Mutating a nanobody against peptidoglycan-associated lipoprotein

The nanobody in this study covered a patch of peptidoglycan-associated lipoprotein made up of a helix, neighboring strands and nearby loops. Leucine and valine side chains lay there among charged and polar residues.

Target sequence: MSTTSRFAIIAALAVLAGCHQAAKTPENAGMAPTPSSETVATVTADDLDNPNSPLAKRSVYFDFDNYSVKPEYQSLLQAHADYLRSHPARHVLIQGNTDERGTSEYNLALGERRSQAVMSALETLGVPATQLEAVSLGKEKPVALGHDEDAWAQNRRADLVYR

Starting nanobody: QVQLQESGGGLVQAGESLRLSCAASGGTSSIRTIGWFRQAPGKEREFVASIIPVVDVRYAMDFVKGRFTISRDNSKNTLYLQMNSLKPEDTAVYYCAAGVRYRSIGSADGMDYWGQGTQVTVSS

Co-folded model of the target and the binder:
């Protein structure tokens, strides 16, 4: 409980900087010695959080009863592999999922094969195994609840979950 | 390192309920999966149910769905198996097991730590 309040204090810094750094600036800006840029550029945009990046797509979909990664996902997996190789502290949990058809035991195994297939694809693209883990969710976490192909297709997937 | 201790087993009549507990201690931050297996006399140990705590995903095999419920408390150190509508076929030694990897969740070979087991006997 007590640790929570200390973080709130930090947030009060708006003190700054409304100054966009650009900053070096200033010999003629009416403000003489502008304070040069301090170490204010601590904000680093991470491409992982960019919605326009290929990294915004986090799912690979599969055909019924299949665990082969389709060729159309090659560029997606390459983008994630490039990111992971340049960010060795990042880890991914690859979560394999199935649609509702079949037993829980069958779908546990199928989900494991799907997550393993994506993990193997990333390893082939040069991602160290130490950055990757694969787990099966079987049919237990559907994203679509219908009993038709539209719902089932959405559930036949492996998700890349960054940690 | 990780230590698991089951409790709550016993003798019950068919149709009754029983709740098993598994206390986990020692190095528990390394646990990725935790669950229950059972072994009837003369049979191989079989998977019953598990939890993946980080995503709160819970499995139970189809043969116990609707009757058995797996849960854990907020302390993260105790796993439960609530067993309702017990049948004589549920008679077995029940084992708590924990794995330090996410792979092989439904396989005994994927588990790194095991408890001593607790006997459940369902009569009639």
């Amino acid at each position: 409980m007590s640790t929570t309040s200390r973080f709130a204090i930090i947030a009060a810094l708006a003190v700054l900087a409304g100054c966009h750094q650009a900053a070096k600036t200033p010999e003629n800006a009416g403000m003489a010695p502008t304070p040069s840029s301090e170490t204010v550029a601590t904000v680093t945009a991470d491409d992982l959080d960019n919605p326009n990046s290929p990294l915004a797509k986090r799912s690979v979909y599969f055909d019924f009863d299949n665990y082969s990664v389709k060729p159309e996902y090659q560029s997606l997996l390459q983008a994630h592999a490039d990111y992971l190789r340049s960010h060795p502290a990042r880890h991914v949990l690859i979560q394999g999922n199935t649609d509702e058809r079949g037993t829980s035991e069958y779908n546990l195994a199928l989900g494991e094969r799907r997550s393993q297939a994506v993990m193997s694809a990333l390893e082939t693209l040069g991602v160290p195994a130490t950055q990757l883990e694969a787990v099966s969710l079987g049919k237990e976490k559907p994203v679509a609840l219908g009993h038709d192909e539209d719902a089932w297709a959405q559930n036949r997937r492996a998700d890349l979950v960054y940690r | 390192q990780v230590q698991l201790q089951e409790s709550g087993g016993g003798l019950v009549q068919a149709g009754e309920s029983l709740r098993l507990s598994c206390a986990a201690s020692g190095g528990t931050s390394s646990i990725r999966t935790i669950g229950w297996f059972r072994q009837a006399p003369g049979k191989e140990r079989e998977f019953v149910a598990s939890i993946i705590p980080v995503v709160d995903v819970r499995y139970a095999m189809d043969f116990v769905k609707g009757r058995f419920t797996i849960s854990r408390d907020n302390s993260k150190n105790t796993l439960y198996l609530q067993m309702n509508s017990l049948k004589p076929e549920d008679t077995a030694v029940y084992y708590c097991a924990a794995g330090v990897r996410y792979r092989s969740i439904g396989s005994a070979d994927g588990m790194d730590y095991w408890g001593q087991g607790t006997q459940v006997t369902v009569s009639s």

Nothing was measured in a laboratory: every structure and every effect was computed. Numbering runs sequentially along each chain and follows no antibody scheme. Each variant was built on the best design so far, and its mutations were kept only where stated.

In I52T/S104K/I105N, the binder's Ile52 in CDR2 had rested against target Val135. In CDR3, Ser104 had made a backbone hydrogen bond to target Glu112, and Ile105 had grazed target Val135 and Ser136. Predicted affinity decreased sharply, and no reliable binding pose emerged. Losing two hydrophobic side chains may have contributed, but no single mutation could be blamed.

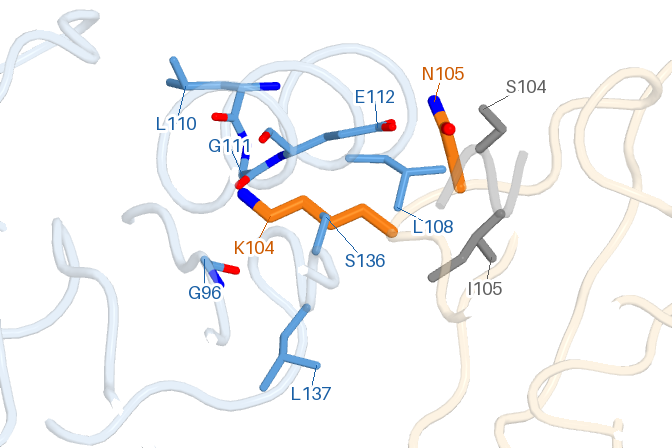
I105N and S104K laid onto the earlier pose near target Leu108, Glu112 and Ser136, with old side chains gray, new ones orange and target residues blue. Throughout, dashed lines are the polar contacts of just the one model drawn; the discussion ignores those that don't recur across predictions.

R103Y replaced a CDR3 arginine that lightly touched target Glu112 and Gln116. The variant scored far below the starting design and could not be placed with confidence. Such faint contacts did not explain so large a drop.

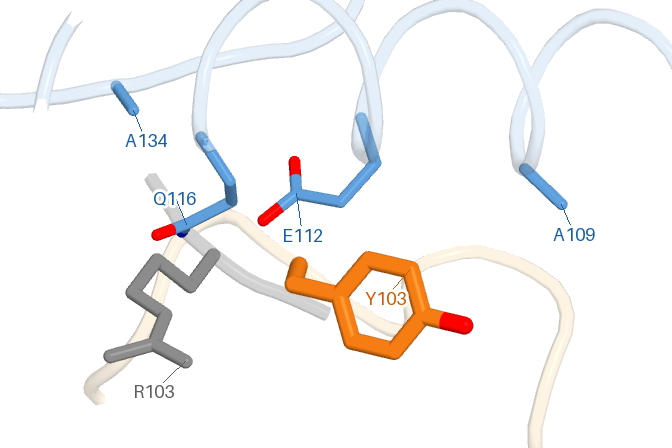
R103Y beside target Glu112 and Gln116.

R32N/S104K/G106Y changed CDR1's Arg32, which formed a salt bridge with target Glu133, along with Ser104, bonded to target Glu112, and Gly106, which brushed target Leu108. Predicted affinity stayed about level. Asn32 had no stable contact, Lys104 kept the backbone bond, and Tyr106 lay against target Leu108, Ala109 and Glu112, hydrogen bonding to the last. Gains on the helix may have offset the lost bridge.

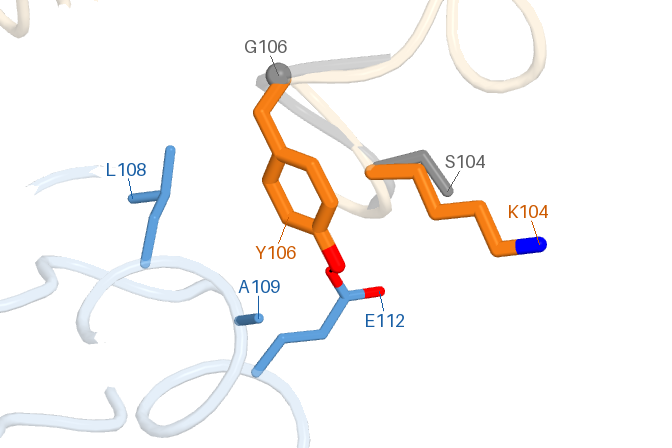
G106Y and S104K with target Leu108, Ala109 and Glu112.

Y59V/I105V shortened two side chains. The binder's Tyr59 in CDR2 had contacted target Leu108, Leu137 and Glu140 and hydrogen bonded to the target backbone from Ser136 to Gly138, while Ile105 had skimmed target Val135 and Ser136. The pair was predicted to stabilize the complex and was kept. Both valines met target Leu108, and binder Val54, Val55 and Asp56 gained contacts with target Leu93, Gln95 and Lys141, respectively. Smaller side chains perhaps let CDR2 settle better, outweighing the lost hydrogen bonds.

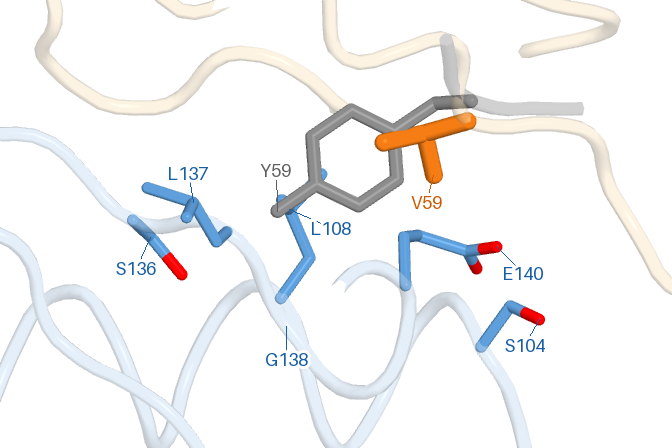
Y59V among target Leu108, Leu137 and Glu140.

Y102N removed a CDR3 ring that lay across target Leu93, Glu133 and Val135. The mutation was expected to hurt. Asn102 bonded to the backbone of target Ala129, Leu132 and Ala134, but the pose shifted and CDR2 lost several contacts. New hydrogen bonds apparently could not replace the ring's packing.

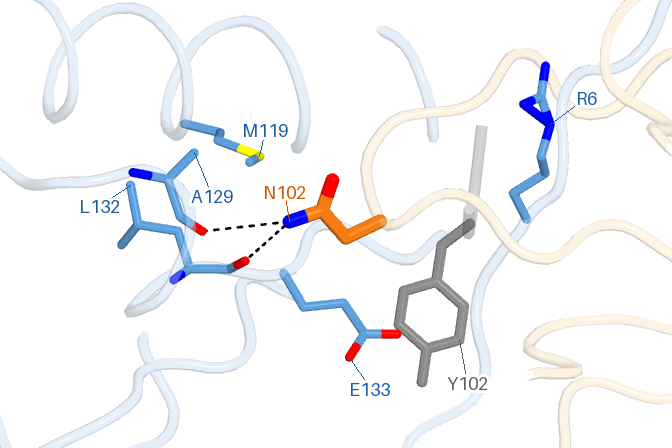
Y102N near target Ala129, Leu132 and Glu133, with the old binder laid onto the new pose.

R32N/I52Y/D56L altered the binder's salt bridge to target Glu133, its packing against Val135 and the residue whose backbone bonded to target Lys141. It scored far below the best design so far, with no dependable pose. The missing charge or crowding at position 52 could have been responsible.

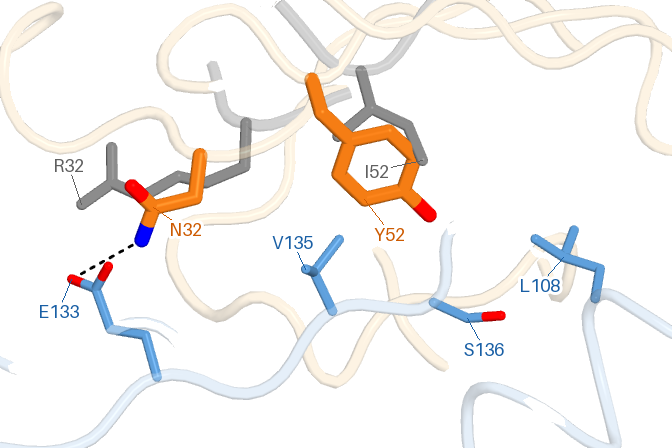
I52Y and R32N with target Glu133 and Val135.

Y102F took only the hydroxyl from the ring resting on target Leu93, Glu133 and Val135. Predicted affinity decreased. Phenylalanine kept those contacts, although binder Val55 and Asp56 lost theirs with target Gln95 and Lys141. The hydroxyl seemed to matter, for reasons the local contacts did not reveal.

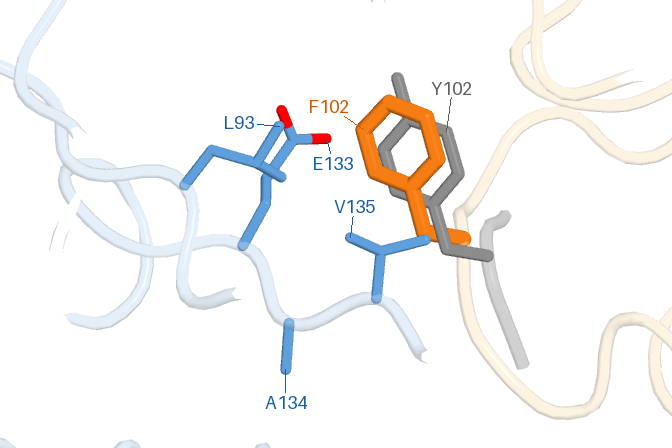
Y102F against target Leu93, Glu133 and Val135.

Before D56E/V57I/G106S, the binder's Asp56 backbone bonded to target Lys141, Val57 nestled against target Leu137, Glu140 and Lys141, and Gly106 grazed target Leu108. The combination was predicted to destabilize the complex greatly, and its pose was uncertain. Two adjacent, larger side chains may have crowded CDR2.

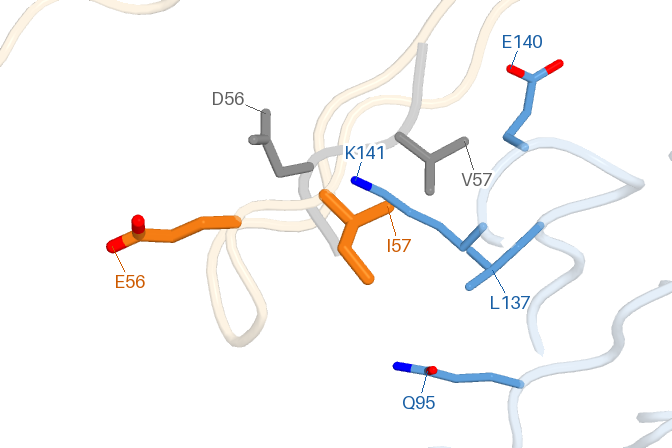
V57I and D56E beside target Leu137, Glu140 and Lys141.

R32K/P53L/S104G involved the arginine paired with target Glu133, a CDR2 proline without lasting target contact, and the serine bonded to target Glu112. Predicted affinity increased, and all three mutations were carried forward. Lys32 preserved the bridge, Leu53 made no steady contact, and Gly104 kept the backbone bond, which needs no side chain. Binder Ala60 and Asp62 gained hydrogen bonds to target Ser104, while contacts with target Gln95 and the Asp56 bond to target Lys141 disappeared. Altered loop flexibility was one possible cause.

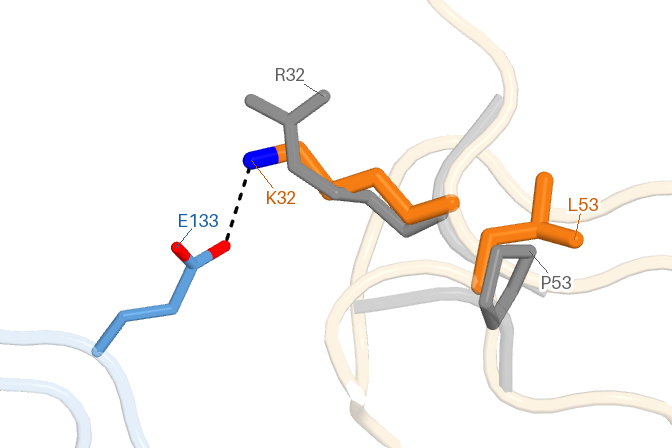
R32K and P53L with target Glu133.

R103N shortened the arginine that skirted target Glu112 and Gln116. This variant scored below the best design so far. Asn103 pressed against target Glu112, but a small neutral amide perhaps offered neither arginine's charge attraction nor a broad packing surface.

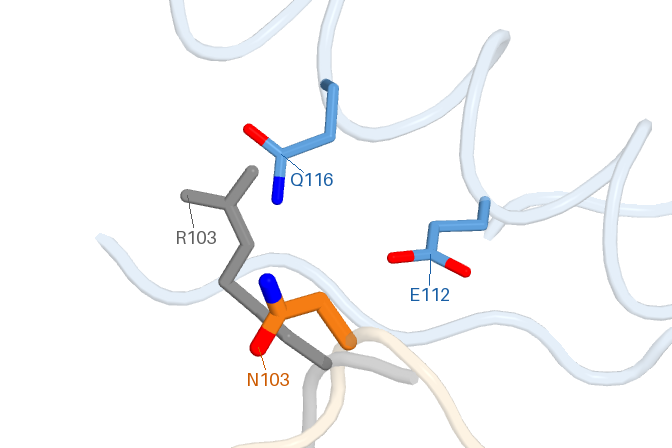
R103N next to target Glu112 and Gln116.

I52W/V59H put rings in place of the isoleucine on target Val135 and the valine on target Leu108 and Glu140. It was expected to hurt badly, and no trustworthy pose remained. Added bulk at either site may have prevented close approach.

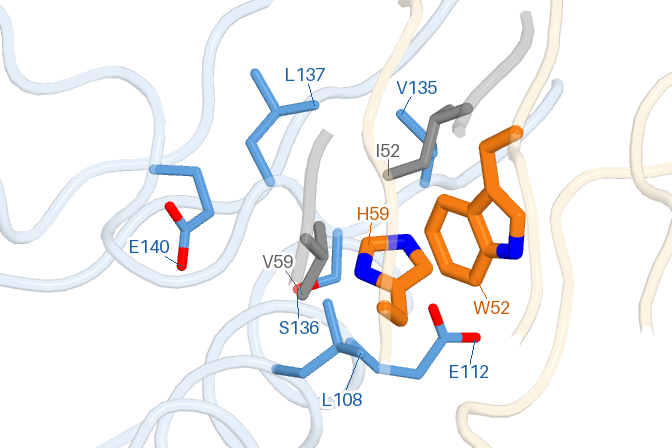
I52W and V59H near target Leu108, Val135 and Glu140.

R103Y was tried again on the current design, where the arginine still only brushed target Glu112 and Gln116. This time it was expected to help, and it was kept. Tyr103 itself scarcely reached target Glu112, but binder Val54 gained packing on target Val135, and the Val105 backbone bonded to target Glu112. The mutations kept in the meantime had probably changed how the loop accommodated a ring.

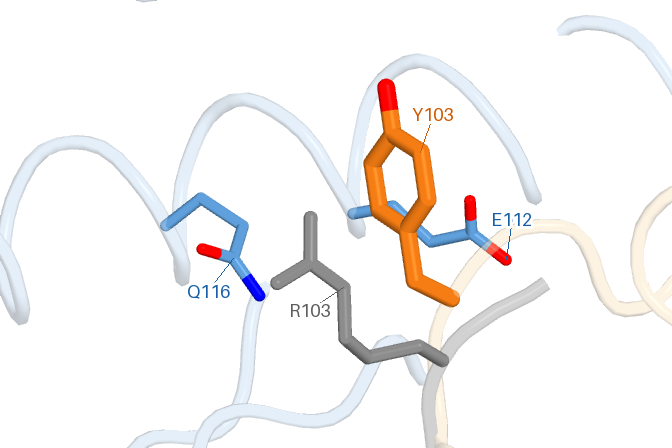
R103Y with target Glu112 and Gln116.

Y103H exchanged that tyrosine, in light contact with target Glu112, for a smaller ring. Predicted affinity decreased. His103 hydrogen bonded to the glutamate, but binder Val54, Val55 and Val57 each lost a contact. Those losses may have outweighed gains at binder Ile52 and Asp62.

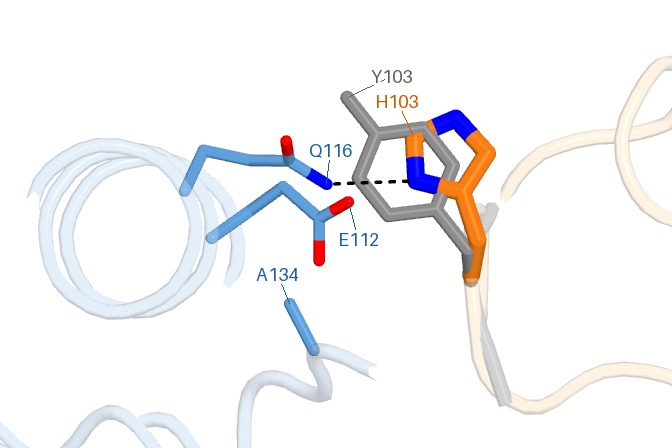
Y103H near target Glu112 and Gln116, with the old binder laid onto the new pose.

K32N neutralized the lysine paired with target Glu133. The variant scored far below the best design so far. Asn32 found no steady partner, and binder Val54 and Lys65 lost contacts with target Val135 and Glu140. This single mutation suggested that the charge mattered, and that companion mutations had compensated in R32N/S104K/G106Y.

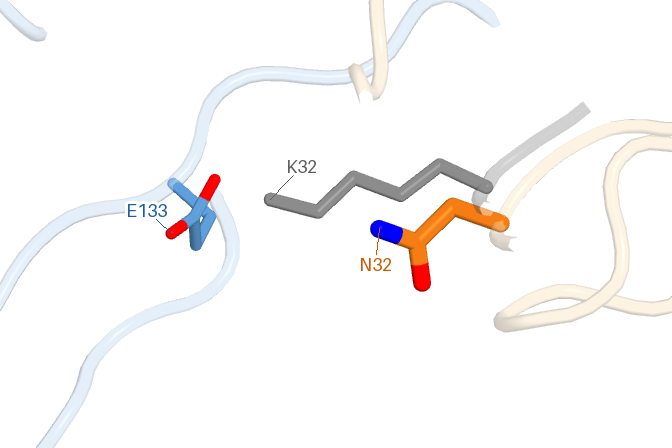
K32N opposite target Glu133.

Y102R/V105R replaced the tyrosine on target Glu133 and Val135 and the valine that touched target Leu108 and bonded to Glu112. A large decrease in predicted affinity followed. Arg105 formed a salt bridge with target Glu133 while binder Lys32 lost its own, and neither arginine retained the packing on target Val135 or Leu108. The added charges seemingly displaced an existing pairing at the cost of hydrophobic contact.

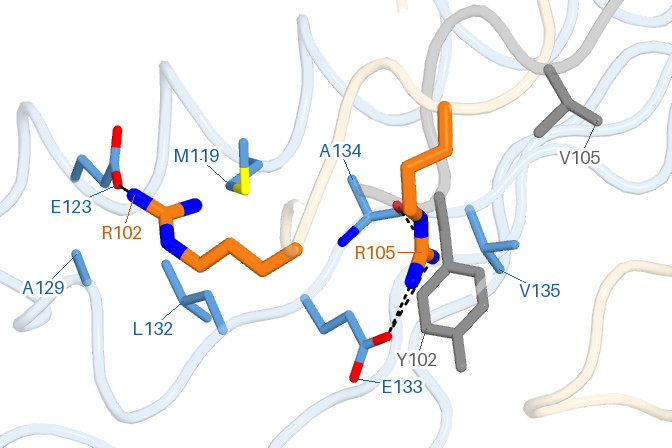
Y102R and V105R near target Glu133, Ala134 and Val135, with the old binder laid onto the new pose.

V105K changed only the valine contacting target Leu108 and Glu112. It was predicted to destabilize the complex severely. Lys105 held neither contact, suggesting that a long, charged side chain was a poor partner for the leucine.

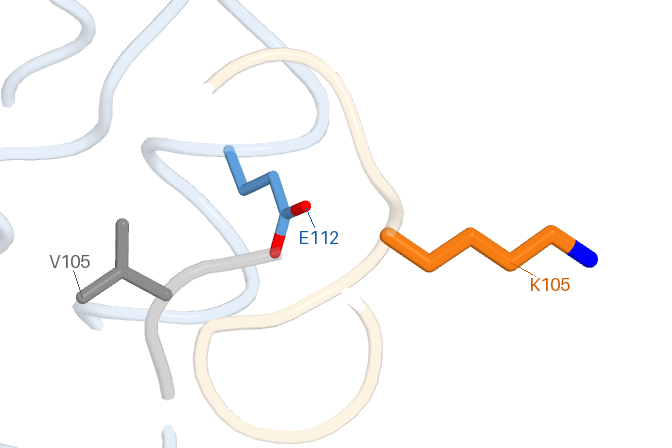
V105K near target Glu112, with the old binder laid onto the new pose.

Y102D put an acid where the ring covered target Glu133 and Val135. Predicted affinity decreased steeply. Asp102 still touched both, but its negative charge sat close to the glutamate's and probably repelled it.

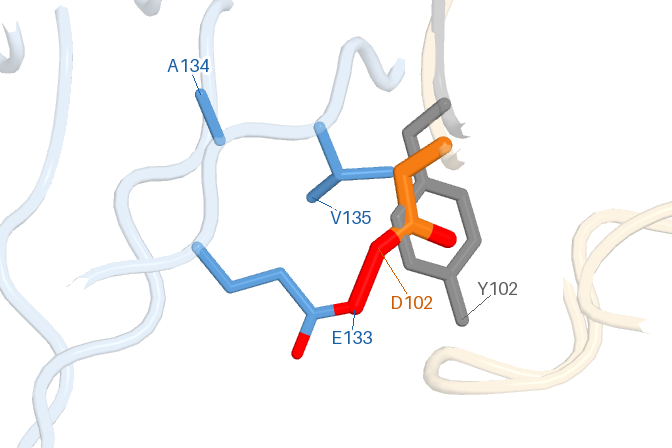
Y102D beside target Glu133, Ala134 and Val135.

G106S gave a small side chain to the glycine that grazed target Glu105 and Leu108. It scored above the best design so far and was kept. Ser106 rested against target Glu105, and binder Asp62 regained its bond to the backbone of target Ser104. Serine may have filled a small gap, hinting that the drop with D56E/V57I/G106S came from its CDR2 mutations or its different background.

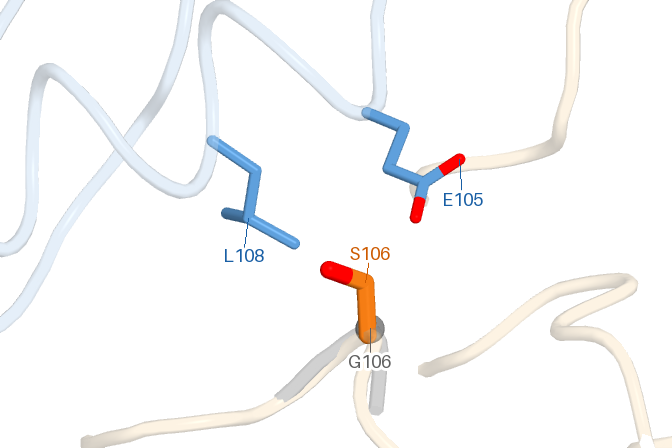
G106S with target Glu105 and Leu108.

The overall best design carried R32K/P53L/Y59V/R103Y/S104G/I105V/G106S. It scored far above the start and had a confidently predicted interface.

Final nanobody: QVQLQESGGGLVQAGESLRLSCAASGGTSSIKTIGWFRQAPGKEREFVASIILVVDVRVAMDFVKGRFTISRDNSKNTLYLQMNSLKPEDTAVYYCAAGVRYYGVSSADGMDYWGQGTQVTVSS

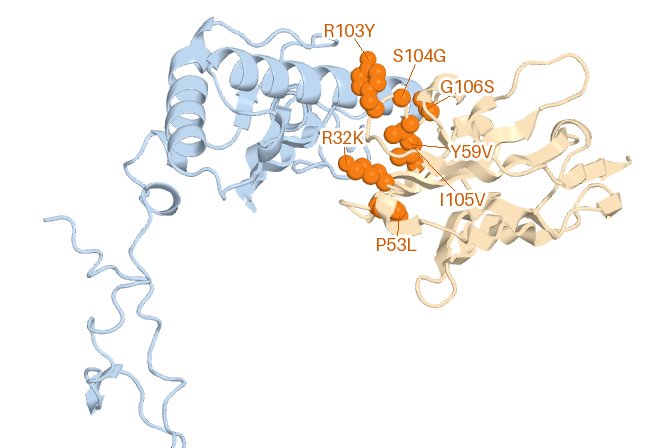
The whole final complex, with the target pale blue, the binder pale orange and side chains that differ from the start as orange spheres.

The predictions favored a positive side chain at binder position 32, facing target Glu133, and tyrosine at 102, covering target Glu133 and Val135. Compact valines at binder positions 54, 55, 57, 59 and 105 covered the hydrophobic surface formed by target Leu93, Leu108, Val135 and Leu137. Along the helix, the favored CDR3 bonded to target Glu112 through the backbone of Gly104 and Val105, with serine at 106 and, once other mutations were in place, tyrosine at 103. The framework also contributed, with Asp62 and Lys65 bonding to target Ser104 and Lys65 pairing with target Glu140.

The predictions argued against removing the binder's charge at 32 without compensation, replacing Tyr102, especially with an acid, or putting a long positive side chain at 105. Extra bulk at 52, 56, 57 and 59 also looked unfavorable, although it was tested only in combinations. Across these variants, a new hydrogen bond or salt bridge seldom made up for lost packing.